# Minibinder variants against a bacterial DNA-binding response regulator

The binder covered a largely hydrophobic patch on a bacterial DNA-binding response regulator, formed by one helix, a neighboring loop and the start of another helix. All structures and outcomes here reflect a computational model's view of the interface, and none was measured in a laboratory.

Target sequence: MRVLLVDDDKKFTSGLTIFLNKFSIFVTIEDCISSAEKQLKKSNFDVILLDVMMPGGSGFDFLPTIRRICDIPVIMLTALDEEDELVTGLDLGADDYITKPFSPNELVARIRAIHRRYSNGKTNNQSILDDLELFHSQCMVRVGSININLTEAESLIIHLLLNAKDNYLTREFLYHQVLNREMMPEDRSLDVHISNLRRKLGPHPIKGNRFKSIRGKGYALTK

Starting binder, a 90-residue miniprotein: SEEERERELYRRLYELEEEYLERYRERDPDIAQIIEALAEEAYESEEFEDLRALADFLLLMIKDEEVRELIREVVEIARELFEVIERMRR

A model of the two together, with the target as the first chain:
């Protein structure tokens, strides 16, 4: 999981980054709005942590810019001594907030919860294809009338492919999203997961092969 | 010797981690995770400043004075450990 942290307090940001990394939450730090905007245009993030008080303007002023660039969920980091700012932030469309000081584990839980909520919200329309119905949160797929248990990786692969519509997903994208690493030469891990999925799902009763392989480039579900 | 001092400092860190985990594992699992994170950084950090940054962040967030004392003690032991390791590199 990748997080953009926009906060100018180096003592806070340095320590928080080290803490979150131990929970497999990888942080990019930007200390101002202008550098954060540039970062959002060139990199993908799963969650944004946005401090209210920064040089050059309020974190609330950045919210409209974020919404023009992306739909990434935003958690505001705020001090309790300005209750009116809390109400204003929620009215301006922040997705959640946390007040300093906070339990470090509470922040981890909120990051994970908001990421799940946004992922589920984006994918509610595409959990069914022909005789397949994916229950991603349960790591289970129904094939016709038969329930089949999936690993987390297998469930995520089907989830992503279902939402690729008519487009395939590249091996590089799937390595990054499912395996949290760069694709390396001679790495067969993704292909093994696809092979295991083929075995678990069996053939489509009419179409046969459920997965299209795009020669070394990627995969798609047969529609 | 420097090697003997290094081993003694690692032993102190291990004993300190185990003592606090014994107290907190059932009482407050969140604090137990924090203790584990702090100890892991102390064992594995290549830079003392990374451990200091984690400790400073934890001291900003945590109110429990007993845990705060642990954090300070880990930093002190680790500072000496890092100095010993630096001397041995020469």
């Amino acid at each position: 999981m990748r997080v953009l942290l926009v906060d100018d307090d180096k003592k806070f940001t340095s320590g928080l980054t080290i803490f979150l990394n131990k929970f497999s939450i990888f942080v990019t730090i930007e200390d101002c709005i202008s550098s954060a905007e540039k970062q959002l245009k060139k990199s993908n993030f799963d969650v944004i942590l946005l401090d209210v008080m920064m040089p050059g303007g309020s974190g609330f002023d950045f919210l409209p810019t974020i919404r023009r660039i992306c739909d990434i969920p935003v958690i505001m980091l705020t001090a309790l001594d300005e209750e009116d700012e809390l109400v204003t932030g929620l009215d301006l469309g922040a997705d959640d907030y946390i007040t300093k000081p906070f339990s470090p584990n509470e922040l981890v839980a909120r990051i994970r919860a908001i990421h799940r909520r946004y992922s589920n919200g984006k994918t509610n329309n595409q959990s069914i294809l022909d005789d397949l119905e994916l229950f991603h949160s349960q790591c289970m797929v129904r094939v016709g009338s038969i329930n089949i248990n999936l690993t987390e990786a297998e469930s995520l692969i089907i989830h992503l492919l279902l939402n690729a519509k008519d487009n395939y997903l590249t091996r590089e994208f799937l390595y990054h999203q499912v395996l949290n690493r760069e694709m390396m030469p001679e790495d067969r891990s993704l292909d093994v997961h696809i092979s295991n999925l083929r075995r678990k799902l069996g053939p489509h009763p009419i179409k046969g092969n459920r997965f299209k392989s795009i020669r070394g480039k990627g995969y798609a579900l047969t529609k | 010797s420097e090697e003997e001092r290094e081993r003694e400092l690692y032993r102190r860190l291990y004993e300190l981690e185990e003592e606090y985990l014994e107290r907190y594992r059932e009482r407050d699992p969140d604090i137990a995770q924090i203790i584990e994170a702090l100890a892991e950084e102390a064992y594995e950090s290549e830079e003392f400043e990374d451990l200091r940054a984690l400790a400073d962040f934890l001291l900003l967030m945590i109110k429990d004075e007993e845990v705060r004392e642990l954090i300070r003690e880990v930093v002190e032991i680790a500072r000496e450990l890092f100095e010993v390791i630096e001397r041995m590199r020469r």

On the target, F12, G15, L16, I18, F19 and F23 lined a helical face bordered by K11, S14 and K22, with P101, F102, P104 and N105 alongside. The binder approached with its helices 2 and 3. All mutations were in the binder, and each variant was built from and compared with the working design, the best obtained up to that point.

## Contacts along the target helix

D30->E, A37->K and E41->D together lowered predicted affinity. In helix 2, E30 added a backbone hydrogen bond to target N105, and D41 kept the salt bridge to target K22 but lost packing on I18. K37 lay against target K22 and F23, leaving F19, as did binder I34. Reduced cover of F19 and a lysine beside a lysine may both have been costly.

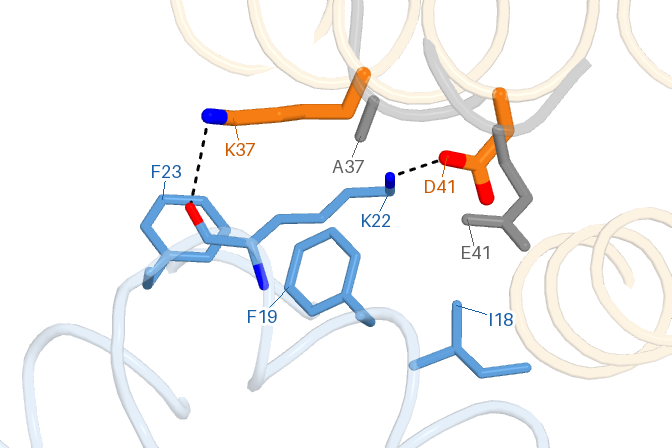
A37->K and E41->D near target I18, F19, K22 and F23, with old side chains gray, new ones orange and target residues blue. The close-ups each come from a single predicted structure, whose polar contacts are dashed; the description keeps to bonds found in a majority of the models.

With D50->T and L54->V in helix 3, the binder was predicted to bind far more weakly. D50 had rested on target I18, and L54 on I18 and F19. The variant could not be placed reliably, though valine's shorter reach is a plausible cause.

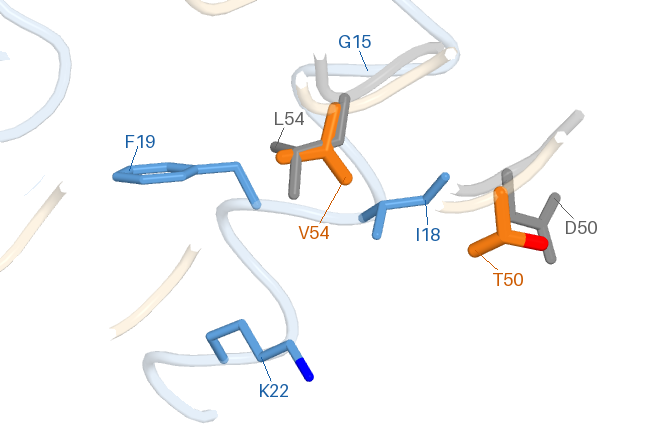
L54->V and D50->T beside target G15, I18, F19 and K22.

The pair D30->S and E41->L was expected to hurt. S30 still met target N105, but L41 gave up the salt bridge to K22 and only grazed I18. Leucine apparently gained no hydrophobic contact to offset the polar one lost.

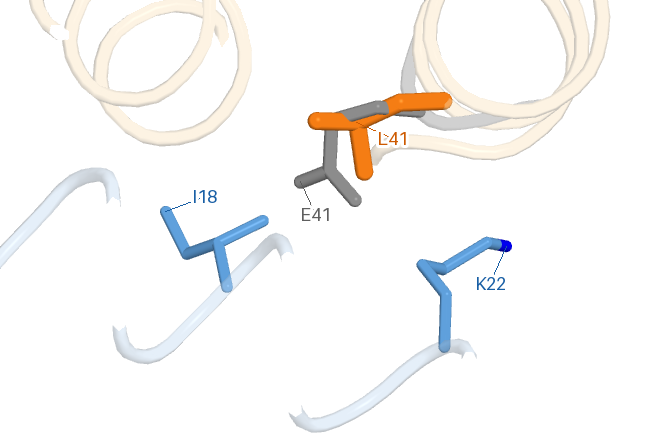
E41->L with target I18 and K22.

Combining D30->Y, F57->M and M61->Q gave much lower predicted affinity and no dependable binding geometry. Binder F57 had lain over target G15, among F12, L16, F19, F102 and P104, while M61 covered F12, P101, F102 and P104. A polar glutamine probably suited those rings poorly, although its effect was not isolated.

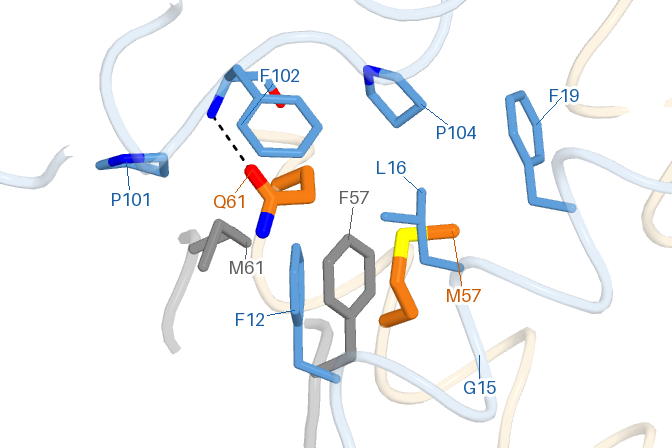
F57->M and M61->Q among target F12, G15, L16, F19, P101, F102 and P104.

A53->M with L54->Y was expected to hurt greatly. Binder A53 had sat against target S14, and L54 against I18 and F19. The new complex was uncertain, but two larger side chains may have crowded the closely apposed helices.

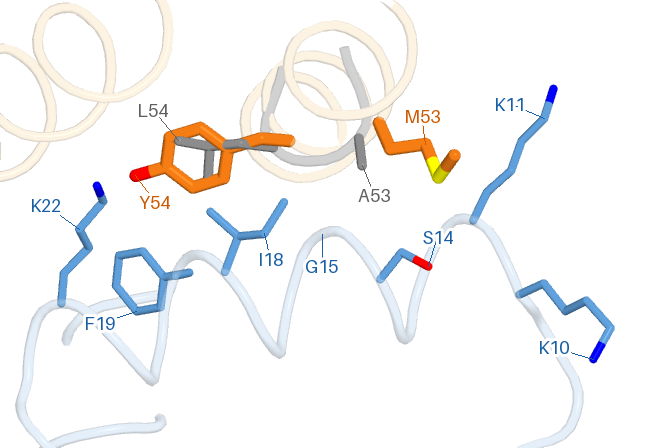
L54->Y and A53->M facing target K11, S14, G15, I18, F19 and K22.

Predicted affinity was far lower with E40->L and E41->S. Both binder glutamates had formed salt bridges with target K22. Their replacements hardly reached it, and S41 only brushed I18, leaving this edge with little polar or nonpolar contact.

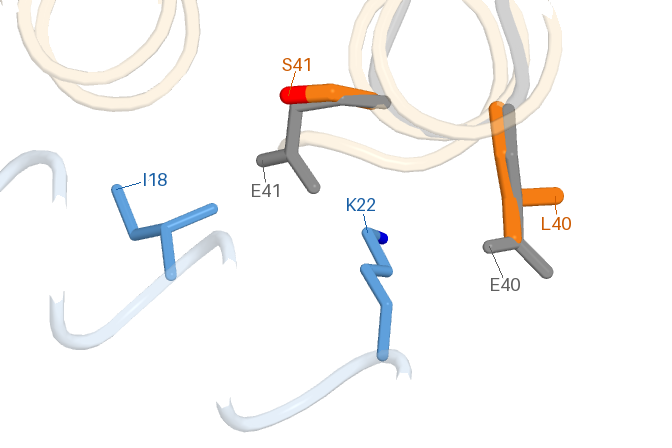
E41->S and E40->L near target I18 and K22.

## The aromatic patch and adjoining loop

Q33->R, A37->I and F57->M left predicted affinity essentially unchanged. Binder I37 reached target F23 as well as F19, and M57 kept phenylalanine's partners except F102. R33 touched target N105 without the former hydrogen bond, while binder D30 gained a backbone hydrogen bond there. Binder I34 lost target P104, and E40 lost its salt bridge. Gains and losses seemingly balanced, and the starting binder remained the working design.

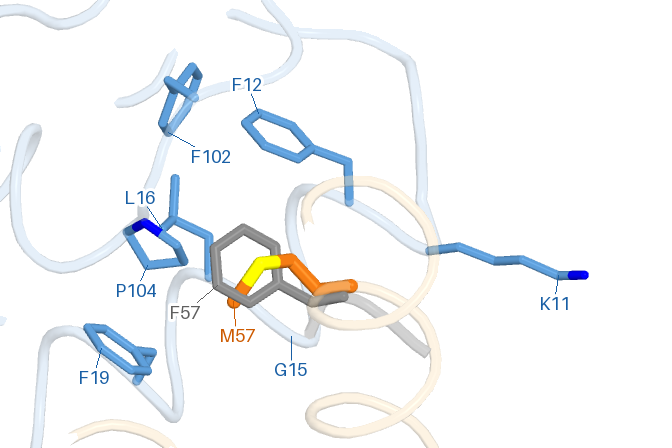
F57->M among target F12, G15, L16, F19, F102 and P104.

A variant carrying E40->P, D56->E and M61->I was predicted to bind much more weakly, and its placement was unresolved. Proline removed the side chain that bridged to target K22 and could have distorted helix 2. Branched isoleucine may have followed target F12 and the P101 loop less well than flexible methionine. Binder D56 had only skimmed target K11.

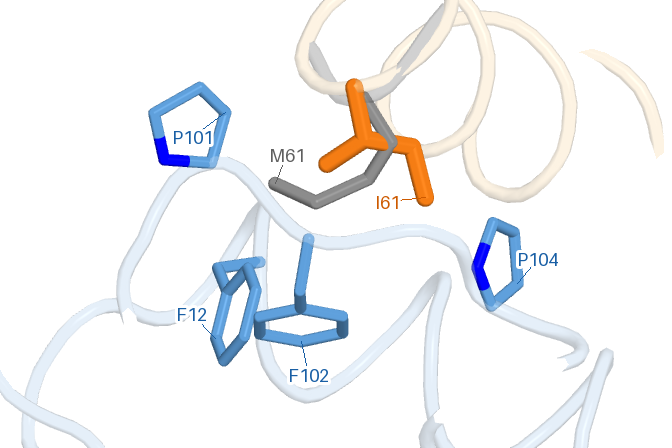
M61->I beside target F12, P101, F102 and P104.

D30->G, A37->R and L58->V sharply lowered predicted affinity. No trustworthy complex emerged to explain this. Binder A37 and L58 had both touched target F19, so the mutations may have loosened packing there while bringing a positive charge near target K22.

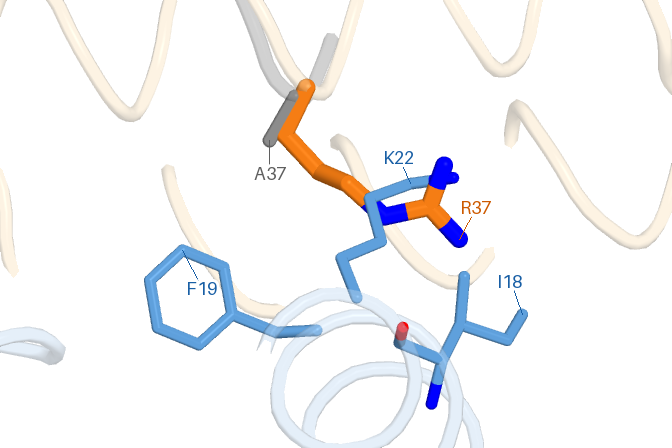
A37->R near target I18, F19 and K22, with the variant overlaid on the earlier design's pose.

E41->N, L58->N and M61->Y were together expected to hurt severely. The binding mode was unclear. The mutations removed a charged partner of target K22, made a contact with F19 polar, and put a rigid ring where methionine had fitted against the target loop; any could have contributed.

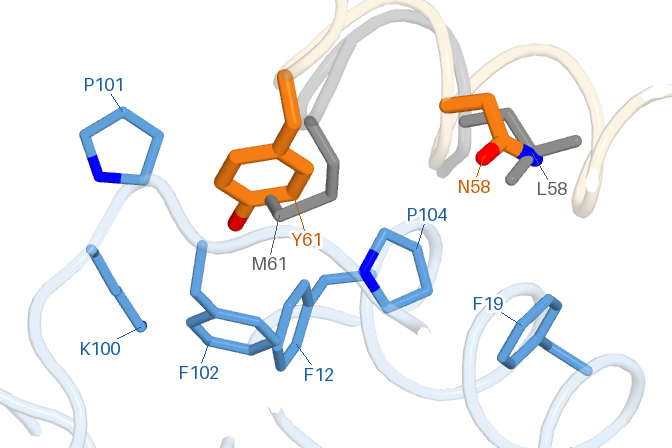
M61->Y and L58->N with target F12, F19, P101, F102 and P104.

## Around target F19 and K22

With A37->S, E40->S and L54->I, predicted affinity was much lower. Binder I54 still packed against target I18 and F19, but both serines made only marginal contact, and binder I34 slipped off F19. D30 exchanged packing on target N105 for a backbone hydrogen bond. The loss may therefore have come from helix 2 disengaging, including the E40 salt bridge.

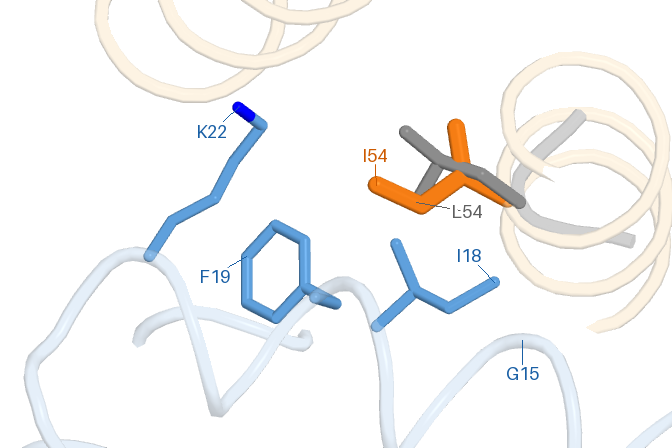
L54->I against target G15, I18, F19 and K22.

The D30->Y and E41->Q variant was predicted to bind far more weakly. Y30 still touched target N105, and Q41 retained packing on I18 and K22, with a hydrogen bond replacing the salt bridge. These modest changes did not explain the size of the drop.

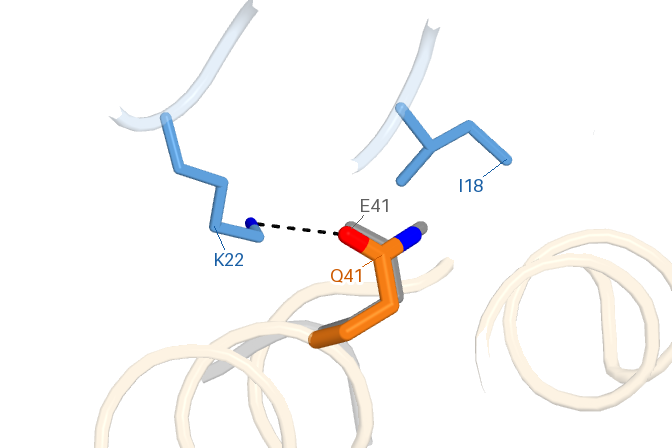
E41->Q next to target I18 and K22.

F57->W with L58->H was expected to hurt substantially and yielded no convincing pose. Tryptophan may have been too large for the hollow over target G15, and histidine was a more polar neighbor for target F19 than leucine.

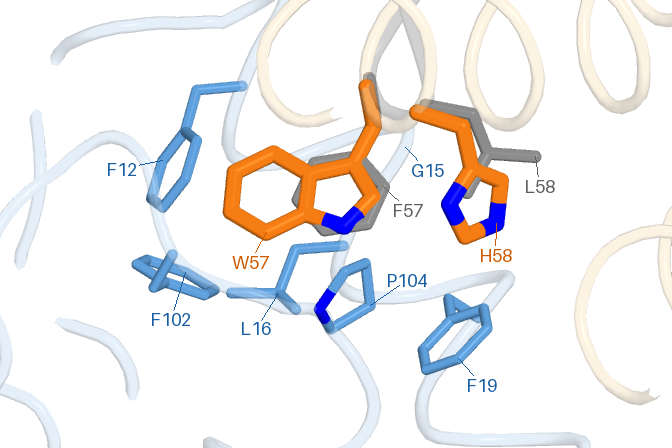
F57->W and L58->H near target F12, G15, L16, F19, F102 and P104, with the variant superimposed on the earlier design's pose.

Much lower predicted affinity followed E41->L and L54->T. The new contacts could not be established. Because E41->L had also appeared in a milder loss, suspicion fell on the short, polar threonine facing target I18 and F19, although the backgrounds differed.

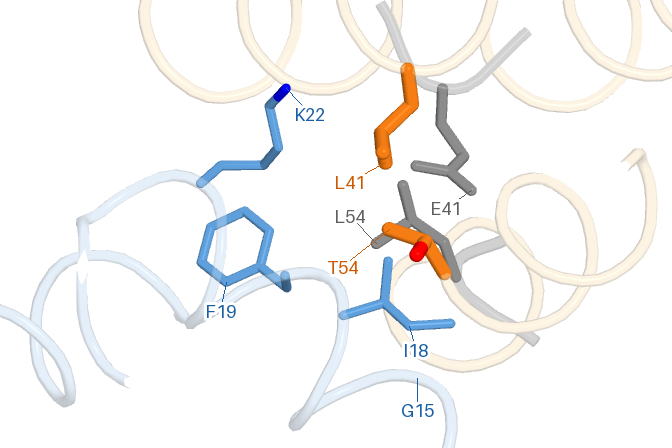
E41->L and L54->T beside target G15, I18, F19 and K22.

D30->R, A53->L and F57->Y gave a binder predicted to bind much more weakly, with no well-defined position on the target. Tyrosine would bring a hydroxyl into the nonpolar F57 site, and leucine might not fit where alanine had met target S14.

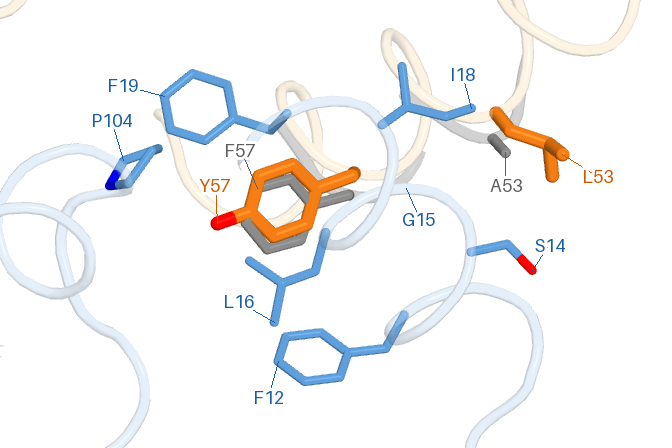
F57->Y and A53->L with target F12, S14, G15, L16, I18, F19 and P104.

## Helix 2 between target K22 and N105

Q33->E with E41->T raised predicted affinity. E33 kept the hydrogen bond to target N105, while T41 hydrogen-bonded to K22 in place of the salt bridge and no longer packed on I18. The contacts offered no clear reason for the gain, but showed that a charge at binder position 41 was dispensable in this setting. This variant became the working design.

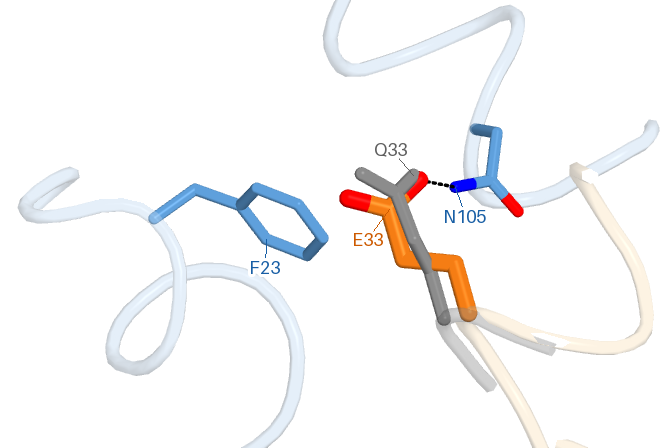
Q33->E near target F23 and N105.

On that background, E17->N, E33->Q and A37->V were expected to help. Binder V37 packed against target F19, K22 and F23, where alanine had only grazed F19 and K22. The restored Q33 hydrogen-bonded to N105 and also lay against F23, while N17, in helix 1, had no stable target contact. Binder D30 traded packing on N105 for a backbone hydrogen bond, E40 lost its salt bridge, and F57 lost target F102. Fuller cover of F19 and F23 plausibly outweighed these losses, and all three mutations were kept.

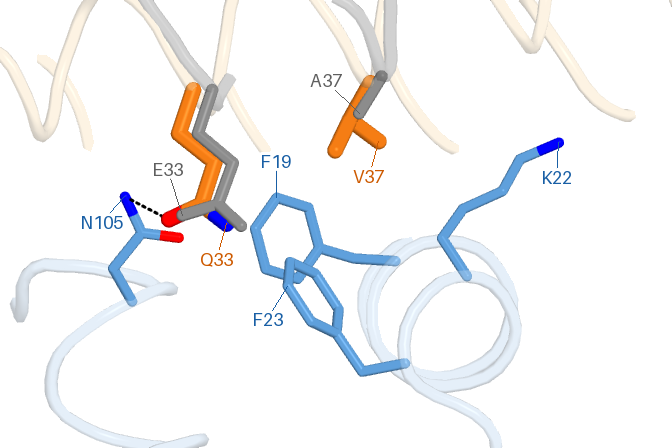
E33->Q and A37->V with target F19, K22, F23 and N105.

## What the target asks of a binder

That last variant was the best overall. It differed from the start by E17->N, A37->V and E41->T, had a confidently modelled interface, and was predicted to bind far more tightly than the starting binder.

Final binder: SEEERERELYRRLYELNEEYLERYRERDPDIAQIIEVLAETAYESEEFEDLRALADFLLLMIKDEEVRELIREVVEIARELFEVIERMRR

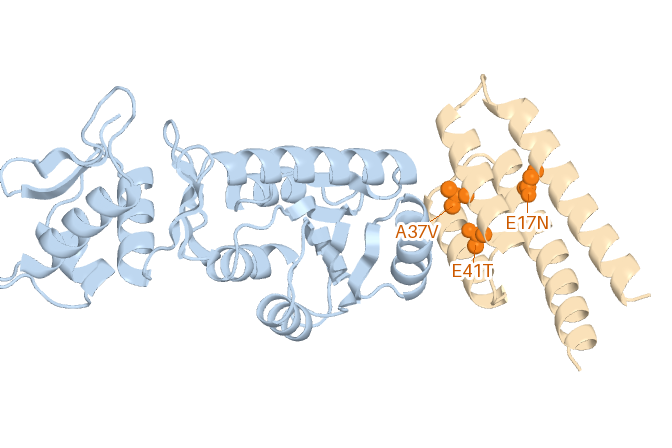
The final complex, with the target pale blue, the binder pale orange and side chains that differ from the start shown as orange spheres.

The predictions favored a hydrophobic center on binder helix 3: F57 over target G15, M61 against F12 and the P101 loop, L54 and L58 on F19, and a small A53 opposite S14. Methionine at 57 was tolerated in one combination. On helix 2, they favored I34 and a compact nonpolar residue at 37, with valine spanning target F19 and F23.

At the edges, the predictions favored polar partners: binder D30 and Q33 for target N105, and an acid near target K22, supplied in the final design by E44. Threonine was the only replacement at binder 41 to appear in an improved variant. Combinations to avoid included those with larger residues at 53 or 57, a replacement for leucine at 54 or 58 or for methionine at 61, or a positive charge at 37. Because mutations always came in groups, these preferences remain inferences about individual positions.